The starting design is an antibody Fv that sits across helices, strands and loops of its target, a GIY-YIG domain-containing protein from Bacillota. Every structure and every change in binding described here is computed, and none has been measured.

Target sequence: MRIFFFLGASGLFYVYIVECKDGTLYTGWTVDIEKRLTAHNRGKGAKYTRSRFPVVLKYLEQVASKPEAFQREYSIKQLTREQKYQLIAQSKSDQLT

Starting design: VH: EVQLVQSGAEVKKPGSSVKVSCKASGYTFTDYIISWVRQAPGQGLEWMGEIYPGYDETYYAQKFQGRVTITADESTSTAYMELSSLRSEDTAVYYCAREDLWDNIALDYWGQGTLVTVSS VL: NFMLTQPHSVSESPGKTVTISCTRSSGSIGSGPVQWYQQRPGSAPTTVIYRGDNRLSGVPDRFSGSIDSSSNSASLTISGLKTEDEADYYCQSLDDKSNSEVFGGGTKLTVL

The predicted pose of the binder on its target:
Amino acid sequence: MRIFFFLGASGLFYVYIVECKDGTLYTGWTVDIEKRLTAHNRGKGAKYTRSRFPVVLKYLEQVASKPEAFQREYSIKQLTREQKYQLIAQSKSDQLT
Amino acid sequence: EVQLVQSGAEVKKPGSSVKVSCKASGYTFTDYIISWVRQAPGQGLEWMGEIYPGYDETYYAQKFQGRVTITADESTSTAYMELSSLRSEDTAVYYCAREDLWDNIALDYWGQGTLVTVSS
Amino acid sequence: NFMLTQPHSVSESPGKTVTISCTRSSGSIGSGPVQWYQQRPGSAPTTVIYRGDNRLSGVPDRFSGSIDSSSNSASLTISGLKTEDEADYYCQSLDDKSNSEVFGGGTKLTVL
Repeated sequence: MRIFFFLGASGLFYVYIVECKDGTLYTGWTVDIEKRLTAHNRGKGAKYTRSRFPVVLKYLEQVASKPEAFQREYSIKQLTREQKYQLIAQSKSDQLT
Repeated sequence: EVQLVQSGAEVKKPGSSVKVSCKASGYTFTDYIISWVRQAPGQGLEWMGEIYPGYDETYYAQKFQGRVTITADESTSTAYMELSSLRSEDTAVYYCAREDLWDNIALDYWGQGTLVTVSS
Repeated sequence: NFMLTQPHSVSESPGKTVTISCTRSSGSIGSGPVQWYQQRPGSAPTTVIYRGDNRLSGVPDRFSGSIDSSSNSASLTISGLKTEDEADYYCQSLDDKSNSEVFGGGTKLTVL
């Protein structure tokens, strides 16, 4: 993920996708991605991921507010597995030098 | 066990301010949001605002912008809500409640409530 | 902003089933999480359902939540009613425009 400071502001909210040990995808949002990934990888994450750790971060998106985080999380959860991988692939393409 | 223990009831005059405390225990204070919700006598629940302890981020309902200040002290695991320019309409029970950021459970534990009475 | 509309009161006999509706006035009910709280007289609210249909730990399985996109509403269903279920029930969701929690007006459940 790219550095994403806005002048005079810090992003608090993130929407993310992790790939679980079994190859399935889990979508969530958080205010602290490092702390959240640590929780997932210690088996103290969401109910879905507690039997499927370790997880690998595949997608990270900063959003401006809690409602936007929830809406974006919900929107991503409605995508098919193929559509989620397309989203992941496009985000890596958008991280060009 | 998770507990949110609030300060005691207060009687205030119009135009004054009140500061209600909410001491958290039984969990890691910085892992949860503290929200403030009030309930006027015989009325429903009304959200006032919330704080993300440890991140120094607060959000207020538009109705209370400019009158409410929500703070937190990590060293004592205590959140505070201060409401200024009190009016008789502010007579209510004020609750703190925590919101889980890990399983996305809203307001899973509530304080006992603090009655604030505003009368001349 | 949107409103969450609940019936003012509902009543039903012990052992029966009651459903309390929560209708969103604008925007989709599915665009925000929906929670349900129980408040007994003189007590602080307690959480029953979160994110539409998940029971909080310790809540009896006779409580269930659902979302109906066609009526733009959420529902709390209580089967096998007991007298201890007599309480006020509030739905709540997140306002996508104002970053505010929105509560429904509350429903008084009477168990006759």

Residues are numbered sequentially along each chain, and binder residues are marked VH or VL. In CDR-H3, VH Leu101 rests on target Trp29 and Val31, while VH Trp102 lies against target Lys35, Arg36 and Ala39. The CDR-H2 tyrosines cover a patch around target Phe13 and Val31, and VL meets the helix bearing target Pro67 and Phe70. Target Lys66 forms salt bridges with VH Glu50, VH Glu99 and VL Glu101. Each round modifies the parent sequence, meaning the best design so far.

## Round 1

What does VH Trp102→Phe, a smaller aromatic in CDR-H3, do?

Result: Predicted binding is much weaker, so the parent sequence stays. Tryptophan covers target Lys35, Arg36 and Ala39, whereas the variant cannot be placed reliably on the target. In these surroundings, the larger ring may be needed to seat the loop.

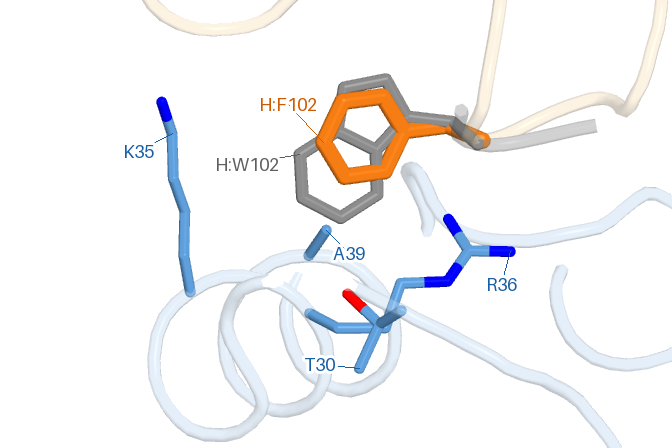
VH Trp102→Phe laid onto the earlier pose near target Lys35, Arg36 and Ala39, with the old side chain gray, the new one orange and target residues blue. In every panel, a dashed line is a polar contact in that particular model; some don't hold up in repeat predictions, and the text doesn't count them.

## Round 2

How do VH Tyr59→Ile in CDR-H2 and VL Leu94→Tyr in CDR-L3 fare together?

Result: The modelled interface deteriorates sharply, and both are dropped. The original tyrosine contacts target Phe13, and the leucine meets target Lys66 and Pro67. Lost aromatic packing or added bulk could be responsible, but the variant has no dependable structure to inspect.

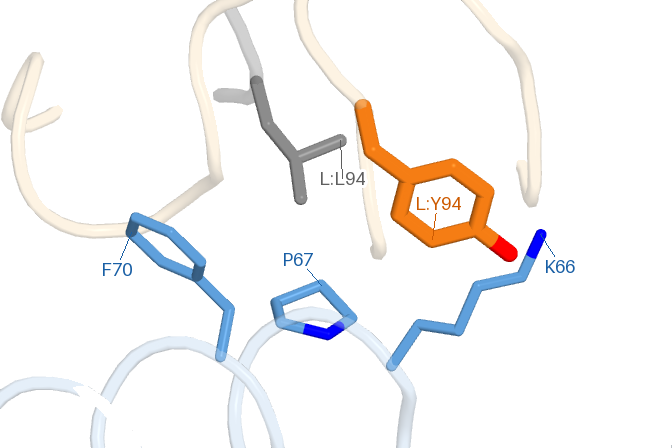
VL Leu94→Tyr beside target Lys66, Pro67 and Phe70.

## Round 3

What follows from VL Glu101→Tyr in CDR-L3?

Result: Predicted binding becomes far weaker, and the replacement is discarded. Neutral tyrosine cannot reproduce glutamate's salt bridge with target Lys66, which may matter in this parent sequence. Where the variant would sit is uncertain.

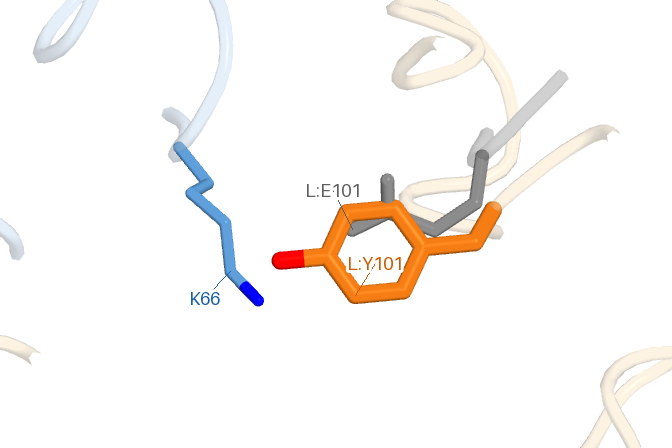
VL Glu101→Tyr beside target Lys66.

## Round 4

How does the design respond to VH Leu101→Ser in CDR-H3?

Result: The modelled interface improves, giving a new parent sequence. Leucine touches target Trp29 and Val31; serine keeps the Trp29 contact and hydrogen-bonds to target Arg36.

The binder also shifts. VH Trp102 gains a backbone hydrogen bond to target Tyr26 and reaches target His40 and Ala46. Meanwhile, VH Asp31 loses its salt bridge to target Lys35, VH Glu57 leaves target Leu12, and VL Asp96 loses its hydrogen bond to target Gln71. A small hydroxyl-bearing residue seems to let CDR-H3 settle well enough to outweigh these losses.

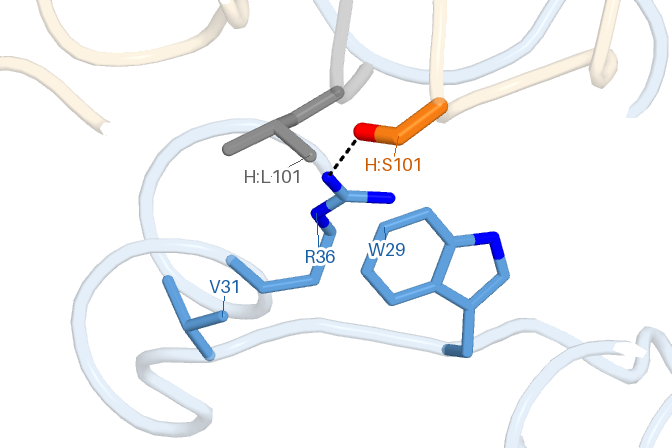
VH Leu101→Ser among target Trp29, Val31 and Arg36.

## Round 5

What happens when VH Trp102→Phe and VL Glu101→Tyr are made together in this parent sequence?

Result: Predicted binding is stronger, and both are carried forward. Phenylalanine gives up target His40 but retains the backbone bond to target Tyr26 and contact with Arg36, Ala39, Gly45 and Ala46. Tyrosine only grazes target Lys66, where glutamate forms a salt bridge.

These contacts do not explain the gain. Each replacement alone does badly in the starting design, so the reversal may come from the shift that accompanies VH Ser101, or from their pairing.

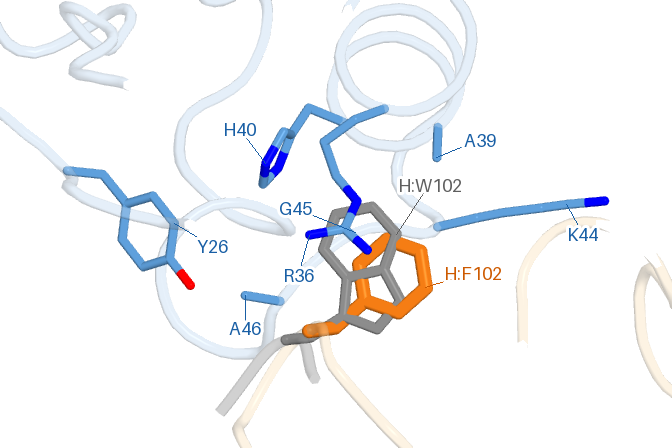
VH Trp102→Phe among target Tyr26, Arg36, Ala39, His40 and Ala46.

## Round 6

Does VL Gly30→Pro in CDR-L1 change anything?

Result: The modelled interface improves, and proline joins the parent sequence. Neither residue makes lasting contact with the target. Proline restricts a backbone that glycine leaves flexible, so it may help hold the loop in a useful shape.

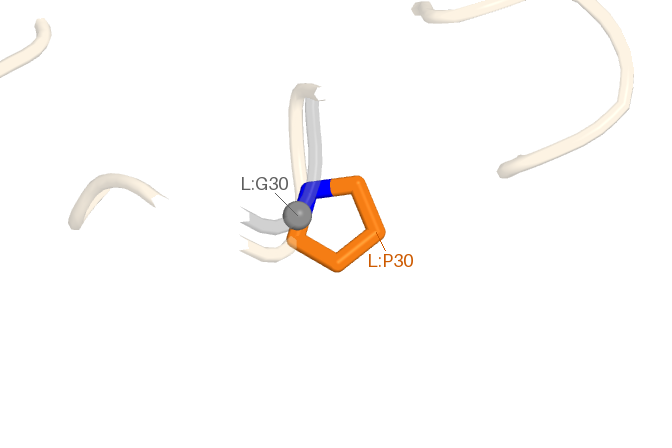
VL Gly30→Pro, with no target residue near enough to be drawn.

## Round 7

What comes of VH Glu50→Trp in CDR-H2 together with VH Ser101→Trp?

Result: Predicted binding is far weaker, and neither is kept. The pair removes glutamate's salt bridge to target Lys66 and the serine that bonds to target Arg36. No trustworthy arrangement emerges, perhaps because bulky rings also crowd these polar sites.

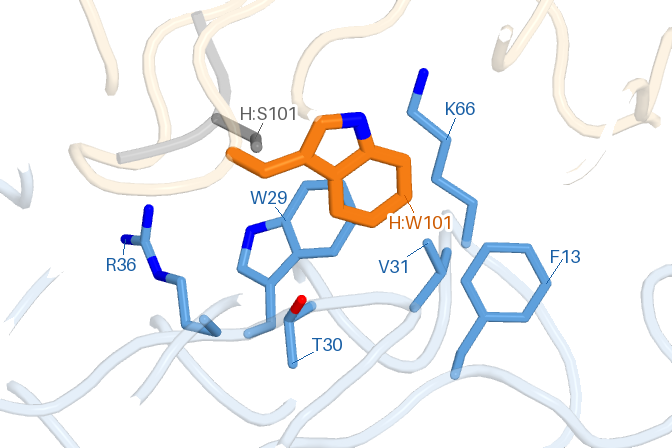
VH Ser101→Trp near target Trp29, Val31, Arg36 and Lys66.

## Round 8

How about VH Ser101→Thr with VL Gly32→Pro in CDR-L1?

Result: The pair gives stronger predicted binding and enters the parent sequence. Threonine preserves serine's contact with target Trp29 and hydrogen bond to target Arg36. Proline rests against target Pro67, where glycine has no consistent partner.

Nearby, VL Pro30 now reaches target Tyr74, VL Ser31 bonds to the backbone of target Phe70, and VL Arg51 is no longer near the like charge of target Lys77. This suggests a better-seated CDR-L1, although neither replacement can be credited alone.

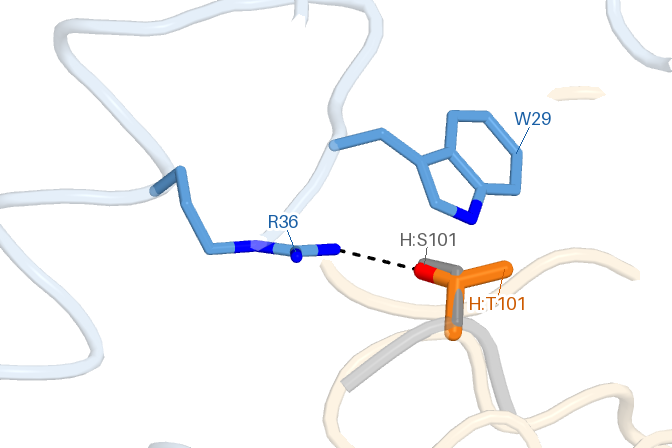
VH Ser101→Thr beside target Trp29 and Arg36.

## Round 9

What is the effect of VH Asp31→Ser in CDR-H1 and VL Ser98→Phe in CDR-L3?

Result: The modelled interface deteriorates greatly, so the parent sequence stands. Aspartate brushes target Lys35, Arg36 and Ala39, while its replacement has no regular contact. At VL 98, both residues merely skim target Pro67.

Target Lys66 loses its backbone bond with VL Asn99 and its packing with VL Tyr101, and VL Arg51 again approaches target Lys77. Changes at the rim can apparently disturb more central contacts.

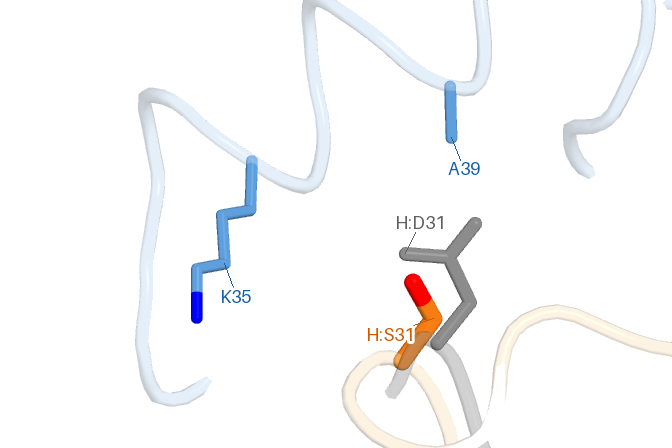
VH Asp31→Ser near target Lys35 and Ala39.

## Round 10

How does CDR-H3 take VH Glu99→Tyr and VH Thr101→Glu?

Result: Much weaker predicted binding rules out the pair. In the parent sequence, glutamate pairs with target Lys66, and threonine engages target Trp29 and Arg36. The variant's placement is unresolved, so the lost salt bridge and the lost hydroxyl both remain possible causes.

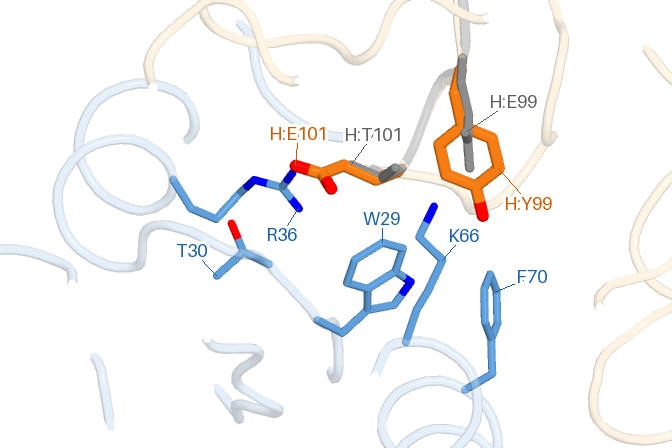
VH Glu99→Tyr and VH Thr101→Glu near target Trp29, Arg36 and Lys66.

## Round 11

What does VL Lys97→Ser in CDR-L3 do?

Result: Predicted binding is about the same, and the parent sequence is retained. Either residue only brushes target Pro67, suggesting that this side chain contributes little. VH Tyr55 loses contact with target Val31 at no evident cost.

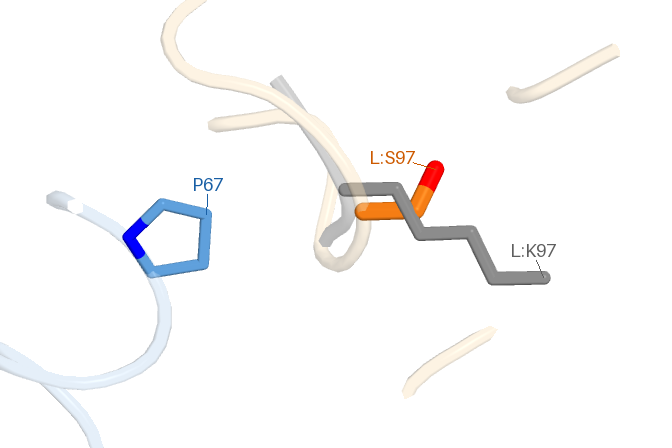
VL Lys97→Ser beside target Pro67.

## Round 12

What happens with VH Thr101→Ile, which exchanges one branched side chain for another?

Result: The modelled interface deteriorates severely, and threonine stays. Isoleucine trades the contacts with target Trp29 and Arg36 for packing against target Val31 and a backbone bond to target Thr30. VH Phe102 loses its hold on target Tyr26, Gly45 and Ala46, and new contacts with target Leu12 and Lys35 do not compensate.

Like the original leucine, isoleucine lacks a hydroxyl and touches target Val31. This supports the idea that bonding to target Arg36 helps position the loop.

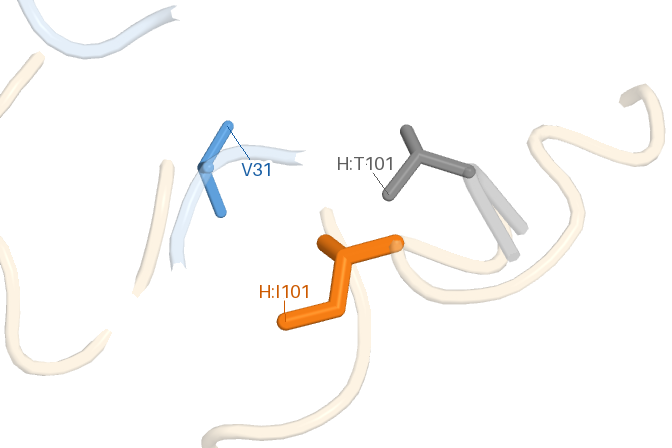
VH Thr101→Ile near target Val31, with the old binder laid onto the new pose.

## Round 13

How do VH Thr101→Leu and VH Phe102→Ala fare?

Result: Predicted binding is much weaker, and both are rejected. Leucine has no hydroxyl for target Arg36, and alanine is probably too small to cover target Ala39, Gly45 and Ala46 as phenylalanine does. No reliable model of the complex is available to check either explanation.

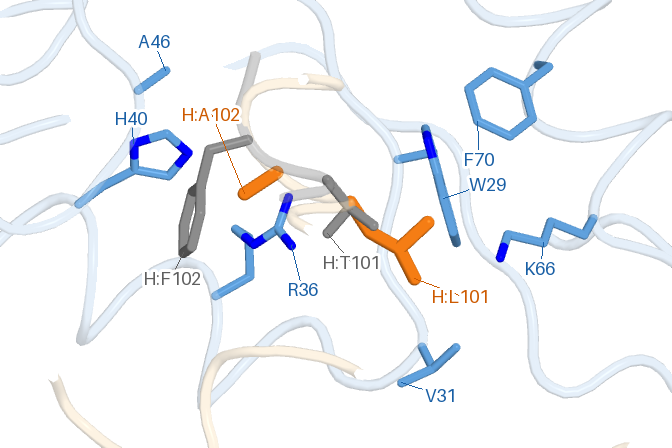
VH Thr101→Leu and VH Phe102→Ala laid onto the earlier pose near target Trp29, Arg36 and Ala46.

## Round 14

What follows from VH Ile33→Asp in CDR-H1 with VL Ser98→Ile?

Result: The modelled interface deteriorates markedly, leaving the parent sequence unchanged. VH Ile33 lightly touches target Trp29 and Lys66, and VL Ser98 grazes target Pro67. The variant cannot be positioned with confidence, and such faint contacts do not account for so large a loss.

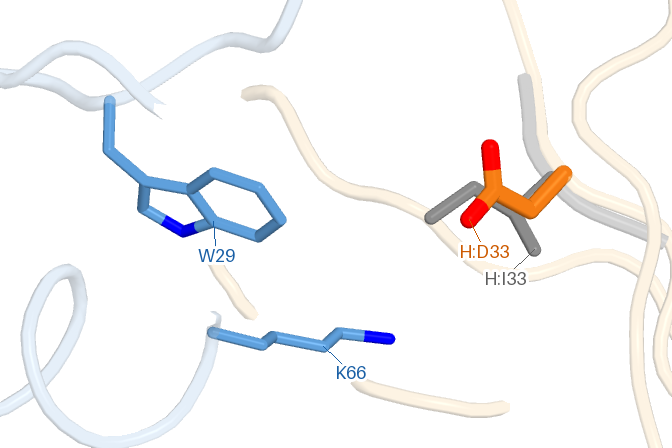
VH Ile33→Asp laid onto the earlier pose near target Trp29 and Lys66.

## Round 15

What about VH Tyr32→Asp in CDR-H1 alongside VH Tyr59→Phe?

Result: Predicted binding turns far weaker, so both tyrosines remain. VH 32 loses its light touch on target Lys44 and Arg50, and VH 59 loses target Phe13. VH Thr101 also disengages from target Trp29 and Arg36. That indirect loss may outweigh new packing of VH Asn104 against target Trp29 and a salt bridge from VL Arg51 to target Glu73, especially as this arginine also nears target Lys77.

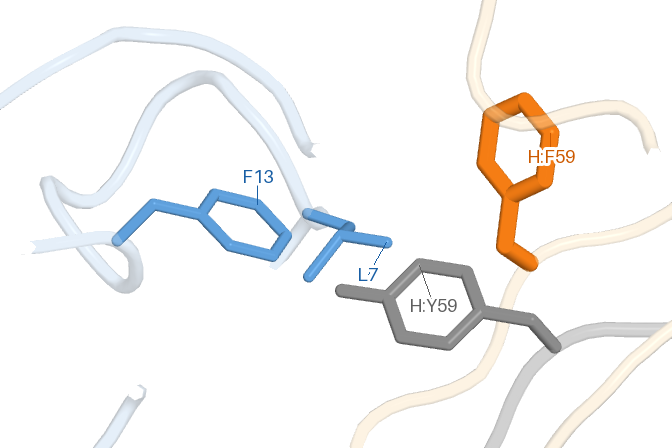
VH Tyr59→Phe near target Leu7 and Phe13.

## Round 16

How does VH Thr30→Asn in CDR-H1 compare?

Result: Predicted binding is weaker, and threonine is kept. It hydrogen-bonds to target Lys35, which asparagine scarcely contacts. Both are polar, but the longer amide probably has the less suitable geometry.

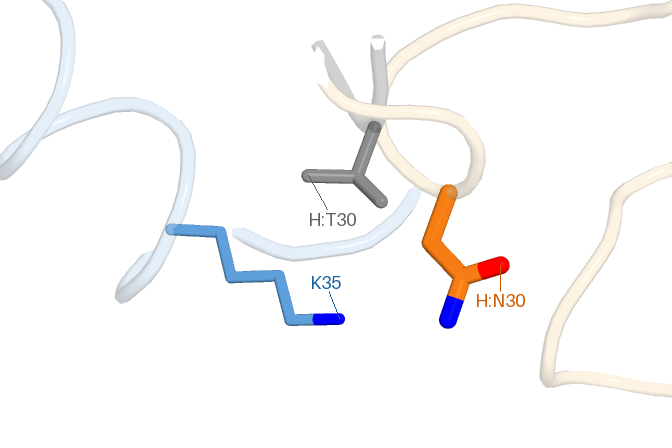
VH Thr30→Asn beside target Lys35.

## Round 17

What do VH Tyr52→Arg in CDR-H2 and VL Pro30→Leu do together?

Result: The modelled interface deteriorates sharply, and neither is adopted. Arginine keeps tyrosine's contact with target Val31 but loses target Phe13. Leucine only skims target Tyr74, against which proline packs.

VL Ser31 lets go of target Phe70 and Tyr74, and VH Tyr55 leaves target Val31. Despite added CDR-L3 contacts with target Pro67, the design may suffer from the missing aromatic ring, a looser CDR-L1, or both.

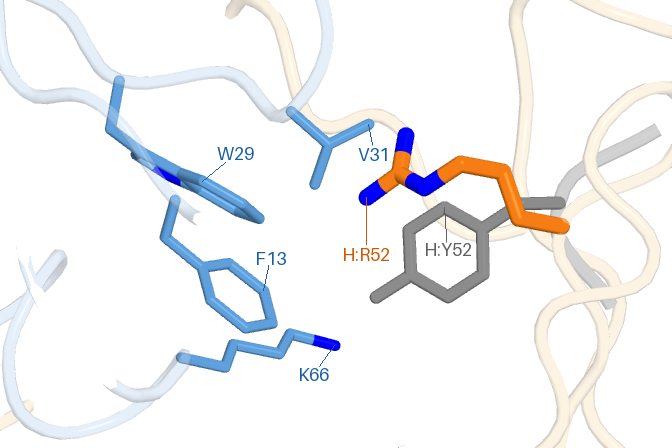
VH Tyr52→Arg among target Phe13, Trp29, Val31 and Lys66.

## The best design and its lessons

The best design comes from round 8, with far stronger predicted binding than the start. It carries VH Leu101→Thr, VH Trp102→Phe, VL Gly30→Pro, VL Gly32→Pro and VL Glu101→Tyr.

Final sequence: VH: EVQLVQSGAEVKKPGSSVKVSCKASGYTFTDYIISWVRQAPGQGLEWMGEIYPGYDETYYAQKFQGRVTITADESTSTAYMELSSLRSEDTAVYYCAREDTFDNIALDYWGQGTLVTVSS VL: NFMLTQPHSVSESPGKTVTISCTRSSGSIPSPPVQWYQQRPGSAPTTVIYRGDNRLSGVPDRFSGSIDSSSNSASLTISGLKTEDEADYYCQSLDDKSNSYVFGGGTKLTVL

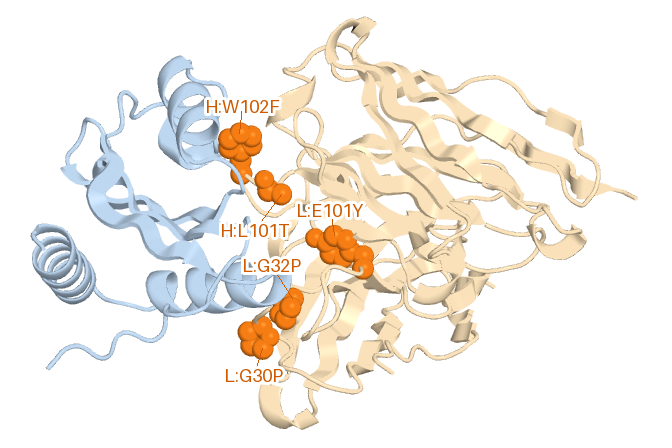
The final complex, with the target pale blue, the binder pale orange and side chains that differ from the start as orange spheres.

In CDR-H3, the predictions favor a small hydroxyl-bearing residue at VH 101, touching target Trp29 and bonding to target Arg36. Beside it, they favor an aromatic at VH 102, lying over target Ala39, Gly45 and Ala46 with its backbone bonded to target Tyr26. In CDR-L1, they favor prolines at VL 30 and 32, facing target Tyr74 and Pro67.

The favored design also keeps VH Thr30 for target Lys35, tyrosines at VH 52, 55 and 59 over target Phe13 and Val31, and the acidic VH Glu50 and Glu99 around target Lys66, with VL Leu94 alongside. Of these retained residues, only VH Thr30 is tested alone.

The predictions argue against larger hydrophobic residues at VH 101 and, less certainly, against removing those VH acids or aromatic rings. Lightly touching rim positions should not be assumed free to change. Context matters too: VH Phe102 and VL Tyr101 are favored here only as a pair, with serine or threonine at VH 101.